A minibinder against bacterial S-ribosylhomocysteine lyase

The starting design is a helical minibinder of 66 residues that lies against a mostly helical patch of bacterial S-ribosylhomocysteine lyase. All structures and outcomes described here are computed predictions, and none has been measured.

Target sequence: MANVESFDLDHTKVQAPYVRLAGVKTTPRGDQISKYDLRLLQPNRGAIEPAALHTLEHLLAGYLRDHLQNVVDVSPMGCRTGLYLAVIGEPDEEGVLQAFEAALRDTATHDRPIPGVSELECGNYRDHDLQAARQYARDALTQGLKVQKTILLQR

Starting binder sequence: SESEELLKDVKDFIKNAKNPEYKKKMQNIYDEFEEVKKKKSSPETEEKKFKFLKLMYLIFKKEEKQ

Predicted starting complex, target first:
């Protein structure tokens, strides 16, 4: 089995909420792809409910693109404590933090229908919770986000 | 009190806000906090709502100055 970056992070030594550079890949033609760990909940201390996380994904998919160039993907983590962001290039971690904070403020004050909630646009269109998604964004903002450095698990 | 003074400042911001999205969002946040106070929700709920109200007020106020 290949090495997986997230398995090397010591999840007990991070302090959520945070932005963390999870890795950078360079293509054969020299383009860079950067992956960011956008953590909302402290690892192993709970999980975002599936409906709320699904709504967070829909909102952050748009709002992160409003504040950050060259977004490839915004995807929830299987552990339901945050999301991954993939971008073309190598944006500065502080810049990604500011973009995530801005997108969280947009999410926390979202007062329109959830985007992409139809049987045509969404694979599980009934599984959403706007109020919970807004509250998770508000909680992260009031706790305060920081740039988190990777702390490797010592084996 | 400090909370009464902040709420007065927030009302003044809402009245004079130049950005219509900030005005609408700040009004909604203000109304949400006032409802929590009126219902005498838990102290934890009231504190969370107040912290968020203060945070968004300071952010919107700063952004309108620029």
């Amino acid at each position: 089995m290949a090495n997986v970056e997230s398995f090397d992070l010591d999840h007990t030594k991070v302090q959520a909420p945070y932005v963390r550079l999870a890795g950078v890949k360079t293509t054969p033609r020299g383009d860079q792809i950067s992956k960011y760990d956008l953590r909302l909940l402290q690892p192993n201390r709970g999980a975002i409910e599936p409906a709320a996380l699904h709504t967070l994904e829909h909102l952050l998919a748009g709002y992160l693109r409003d504040h950050l160039q060259n977004v490839v993907d915004v995807s929830p983590m299987g552990c339901r404590t945050g999301l991954y962001l993939a971008v073309i290039g190598e944006p500065d971690e502080e810049g990604v933090l500011q973009a995530f904070e801005a997108a969280l403020r947009d999410t926390a004050t979202h007062d329109r229908p959830i985007p992409g909630v139809s049987e045509l646009e969404c694979g599980n269109y009934r599984d959403h919770d706007l109020q919970a998604a807004r509250q998770y964004a508000r909680d992260a903002l009031t706790q305060g986000l920081k740039v988190q450095k990777t702390i490797l698990l010592q084996r | 009190s400090e909370s009464e003074e902040l709420l007065k400042d927030v009302k003044d911001f809402i009245k004079n806000a130049k950005n219509p999205e900030y005005k609408k969002k700040m009004q909604n946040i203000y109304d949400e906090f006032e409802e929590v106070k009126k219902k005498k929700s838990s102290p934890e709920t009231e504190e969370k709502k107040f912290k968020f109200l203060k945070l968004m007020y300071l952010i919107f106020k700063k952004e309108e100055k620029q």

The binder's second helix makes mainly polar contacts. Its Glu21, Lys24 and Glu32 form salt bridges with target Arg112, Asp111 and Arg138, respectively, while its Lys25 hydrogen-bonds to target Thr109 and its Asn28 to target Asp111.

The third helix supplies most of the packing. Binder Phe52 sits among target Ala108, Thr109, Arg138 and Thr142. Around it, binder Lys51 rests on target Thr142, Leu55 on target Leu141, and Met56 and Ile59 on target Arg105. Binder Lys49 places a positive charge near target Arg138, which is also positive. Each mutant below is made from, and compared with, the best design so far, called the parent.

1. Replacing binder Glu21 with Lys leaves predicted binding about unchanged. The charge reversal on the second helix removes the salt bridge to target Arg112, and the lysine finds no lasting partner. Binder Lys25 meanwhile gains a hydrogen bond to the backbone of target Thr109. Either the bridge contributes little or the new bond offsets its loss. The parent stays.

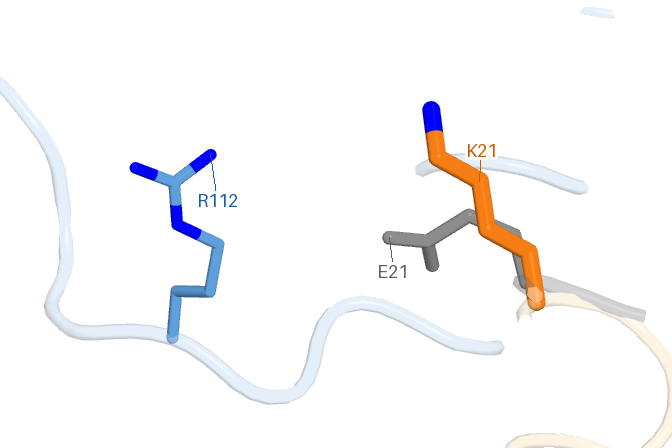
Binder Glu21 to Lys beside target Arg112, with the old side chain in gray, the new one in orange and the target residue in blue. In every panel, a dashed line is a polar contact in that particular model; the description keeps to bonds found in a majority of the models.

2. Binder Lys49 to Phe is predicted to be neutral. This third-helix position no longer sets a like charge beside target Arg138, but the ring only grazes that arginine and target Gln135. Any relief from repulsion may be cancelled by leaving a large hydrophobic group poorly packed in polar surroundings. The replacement is not kept.

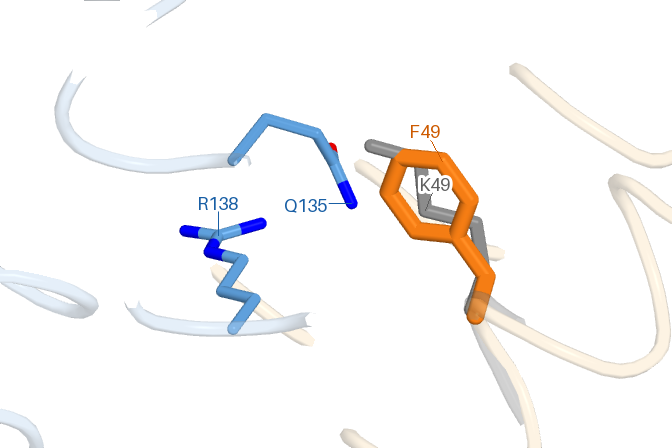
Binder Lys49 to Phe, with target Gln135 and Arg138.

3. Binder Lys49 to Gln improves predicted binding. Glutamine also removes the like charge and only brushes target Gln135 and Arg138, while neighboring binder Lys48 gains packing against target Asp139. Since phenylalanine brings no gain, losing the charge is probably only part of the explanation: an uncharged but polar amide seems to suit these surroundings. This mutant becomes the parent.

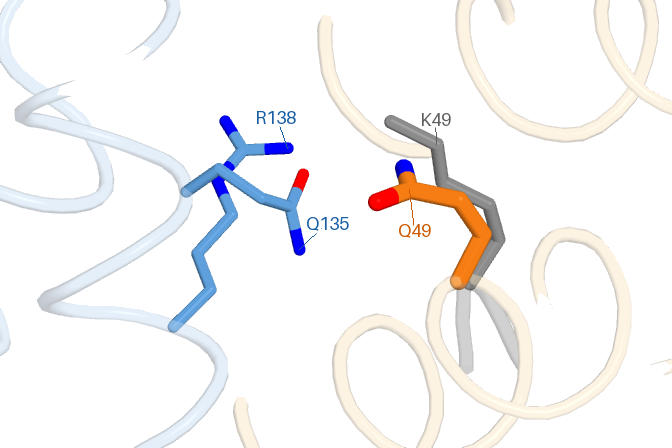
Binder Lys49 to Gln, with target Gln135 and Arg138.

4. Binder Ile59 to Arg is predicted to be strongly deleterious. In the parent, this third-helix isoleucine lies against target Arg105. The mutant cannot be placed reliably on the target, so its contacts are unknown, but trading a hydrophobic contact for two adjacent positive charges is a plausible cause.

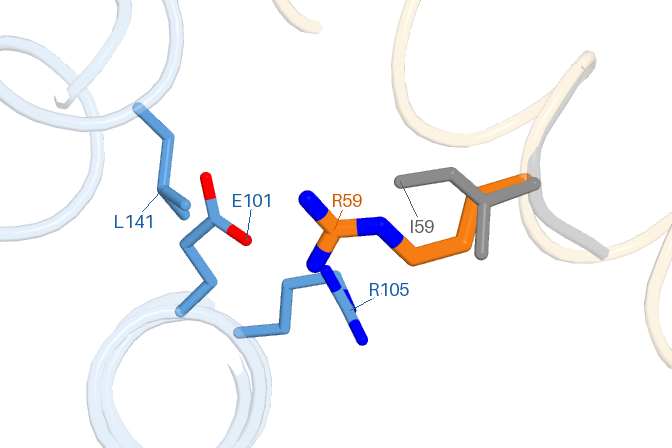
Binder Ile59 to Arg, overlaid on the parent's pose, with target Glu101, Arg105 and Leu141.

5. Binder Phe52 to Asp gives a far poorer predicted binder. The parent's ring lies at the center of the interface, against target Ala108, Arg138 and Thr142, and with aspartate no dependable binding mode emerges. Although a carboxylate could in principle pair with the arginine, a short, charged side chain probably cannot replace the ring's broad nonpolar surface.

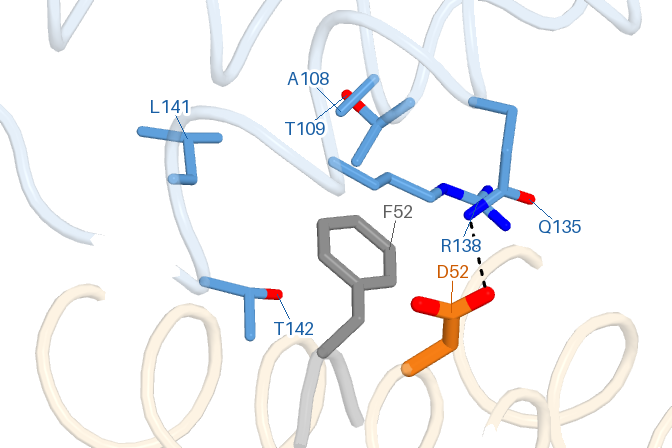
Binder Phe52 to Asp among target Ala108, Thr109, Gln135, Arg138, Leu141 and Thr142.

6. Binder Ile29 to Tyr greatly reduces predicted binding. The isoleucine, on the second helix, makes only glancing contact with target Thr109, yet the mutant has no well-defined position on the target. That small contact does not explain the loss. Tyrosine may crowd the interface or disturb the packing of the binder's own helices.

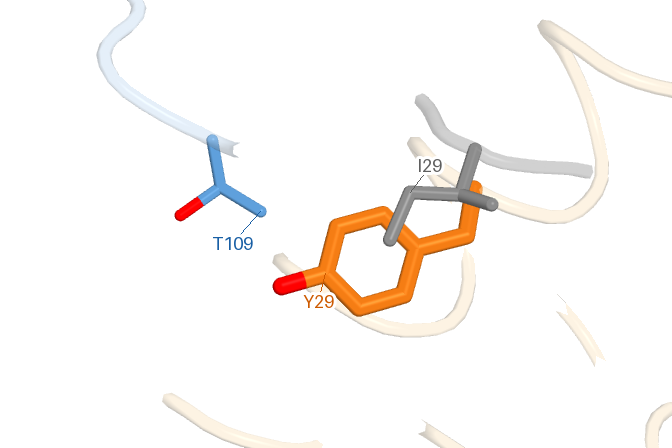
Binder Ile29 to Tyr near target Thr109.

7. Binder Ile59 to Phe is predicted to strengthen binding. Like the isoleucine, the ring rests on target Arg105, while elsewhere binder Lys48 loses its packing against target Asp139. Arginine offers both a hydrocarbon stem and a flat guanidinium group, which an aromatic face may cover better than a branched side chain does, without the repulsion expected from another arginine. The new parent carries both Gln49 and Phe59.

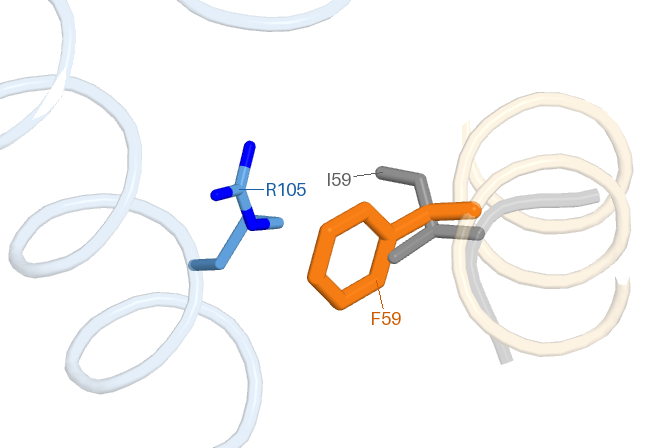
Binder Ile59 to Phe beside target Arg105.

8. With binder Lys51 to Ala, predicted binding is essentially unchanged. Both side chains reach target Thr142 from the third helix, which suggests that the contact needs only the portion nearest the backbone and owes little to the lysine's charge. The parent retains Lys51.

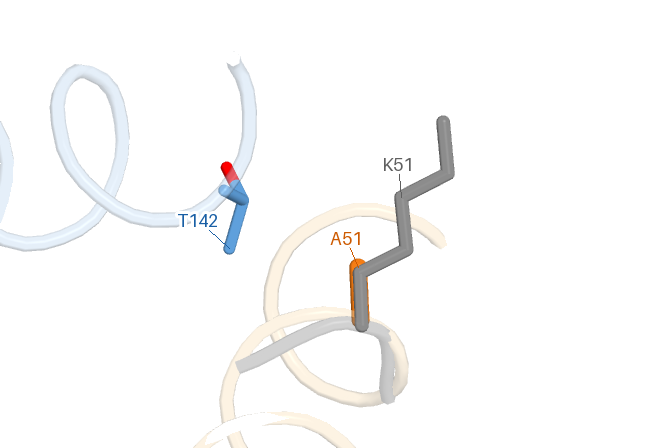
Binder Lys51 to Ala beside target Thr142.

9. The binder mutant Phe52 to Ile is predicted to bind much more weakly. Isoleucine still meets target Arg138 and Thr142 but loses target Ala108. Binder Lys25 gains a hydrogen bond to the backbone of target Thr109, and binder Met56 now leans on that threonine, but these additions do not compensate. Hydrophobicity alone appears insufficient without the ring's reach and shape.

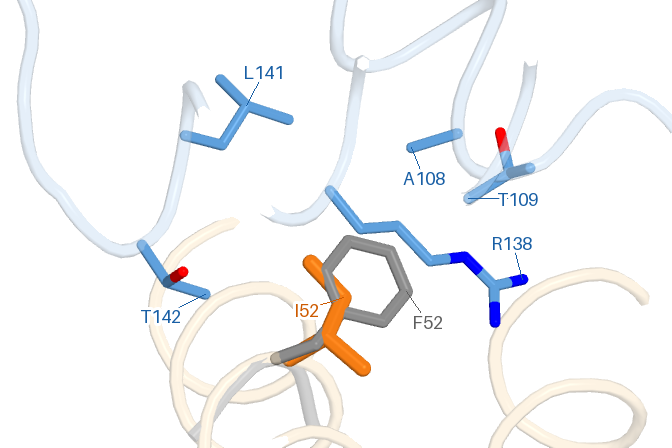
Binder Phe52 to Ile among target Ala108, Thr109, Arg138, Leu141 and Thr142.

10. Binder Asp12 to Ser is predicted to be neutral. The position is on the first helix, and neither side chain has a persistent contact with the target, so there is no direct interaction to gain or lose. The parent keeps Asp12.

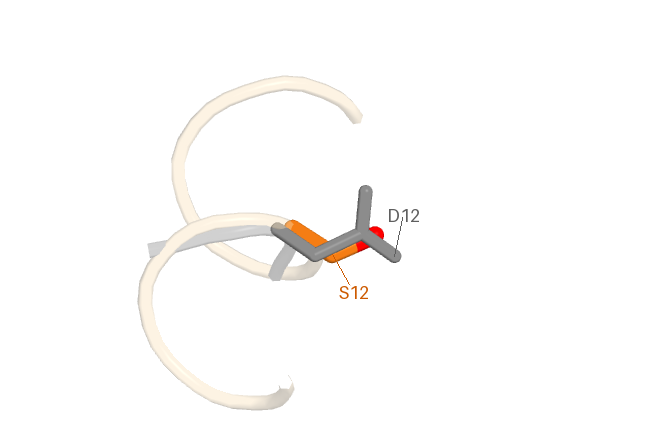
Binder Asp12 to Ser, with no target residue near enough to be drawn.

11. Binder Phe52 to Lys sharply reduces predicted binding. The parent's ring fits against target Ala108, Arg138 and Thr142, whereas the mutant's placement is uncertain. Lysine is long but narrow and flexible, so it probably fills this space poorly, and it would also bring a positive charge toward the arginine.

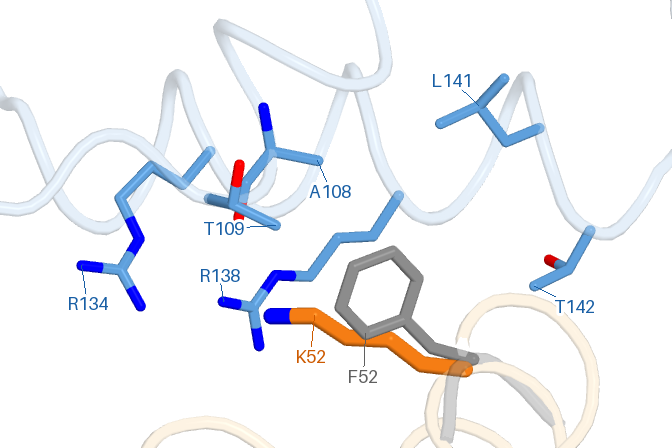
Binder Phe52 to Lys, overlaid on the parent's pose, with target Ala108, Thr109, Arg134, Arg138, Leu141 and Thr142.

12. Binder Glu32 to Trp is predicted to weaken binding greatly. In the current parent, this second-helix glutamate forms salt bridges with target Arg134 and Arg138. Tryptophan lies against the latter but offers no negative charge, and the parent's salt bridge from binder Lys48 to target Asp139 disappears too. Charge pairing seems to matter more here than added bulk.

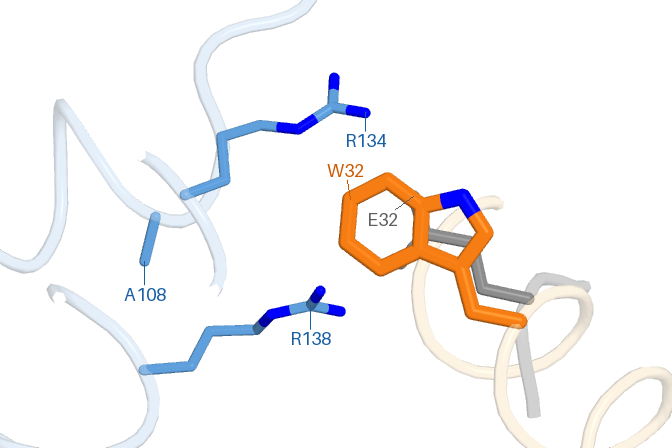
Binder Glu32 to Trp, with target Ala108, Arg134 and Arg138.

13. Binder Lys25 to Arg yields a poorer predicted binder. On the second helix, the lysine both rests against target Thr109 and hydrogen-bonds to it. Arginine keeps the packing and forms a salt bridge with target Asp106, but loses the hydrogen bond. The new bridge apparently does not repay that loss, so even a replacement that conserves charge can be costly.

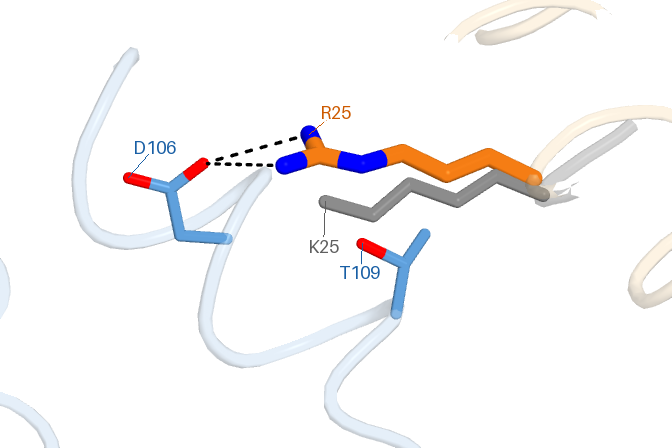
Binder Lys25 to Arg, with target Asp106 and Thr109.

14. Binder Lys25 to Ala is predicted to be deleterious. Alanine still touches target Thr109, but its side chain cannot donate a hydrogen bond. Both a larger and a smaller residue thus keep the packing, lose the bond and fare worse, which points to that bond as the lysine's likely contribution.

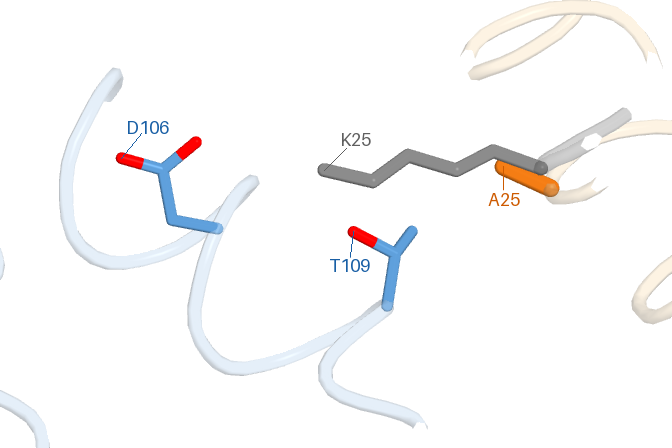
Binder Lys25 to Ala, with target Asp106 and Thr109.

15. With binder Phe52 to Leu, predicted binding is greatly reduced. Leucine is often a mild substitute for phenylalanine, but here the fit against target Ala108, Arg138 and Thr142 gives way to an arrangement too uncertain to interpret. Together with the aspartate, isoleucine and lysine mutants, this suggests a need for a large, flat ring.

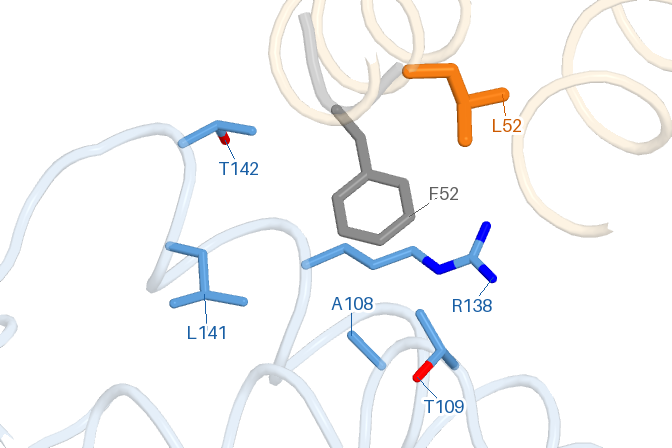
Binder Phe52 to Leu, overlaid on the parent's pose, with target Ala108, Thr109, Arg138, Leu141 and Thr142.

16. Binder Lys24 to Ser leaves predicted binding about unchanged. The salt bridge from the second helix to Asp111, on a target loop, dwindles to a faint contact. The bridge may be worth little because water competes for both charges, and the parent also engages that aspartate through binder Asn28. The replacement is not carried forward.

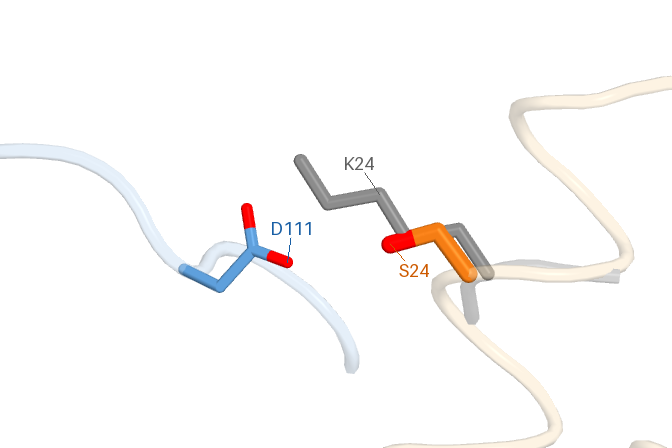
Binder Lys24 to Ser beside target Asp111.

The best design overall is mutant 7, which combines Lys49 to Gln with Ile59 to Phe. It is a far better predicted binder than the starting design, and its interface is modelled with confidence. In that structure, binder Gln49 hydrogen-bonds to target Arg138, and binder Lys48 forms a salt bridge with target Asp139.

Final binder sequence: SESEELLKDVKDFIKNAKNPEYKKKMQNIYDEFEEVKKKKSSPETEEKQFKFLKLMYLFFKKEEKQ

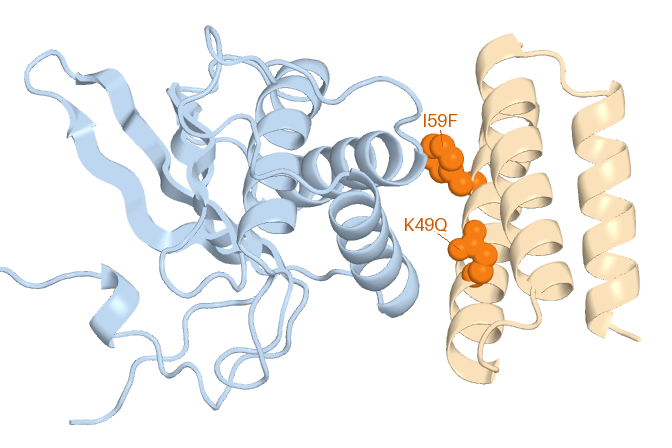
The final complex, with the target in pale blue, the binder in pale orange and the changed side chains, Gln49 and Phe59, as orange spheres.

For this target, the predictions favor a hydrophobic face on the binder's third helix, with phenylalanine at 52 against target Ala108, Arg138 and Thr142, and another at 59 against target Arg105. Binder Leu55 and Met56 complete that face, though neither is tested by replacement. Around it, the predictions favor glutamate at 32 for target Arg134 and Arg138, lysine at 25 to hydrogen-bond with target Thr109, and a neutral, polar glutamine at 49. Binder positions 12, 21, 24 and 51 each tolerate the replacement tried, so a modelled salt bridge is not always an important one. The changes predicted to do harm, and so best avoided, are aliphatic or charged residues at 52, arginine at 59, tyrosine at 29, exchanging the charge at 32 for bulk, and giving up the lysine at 25.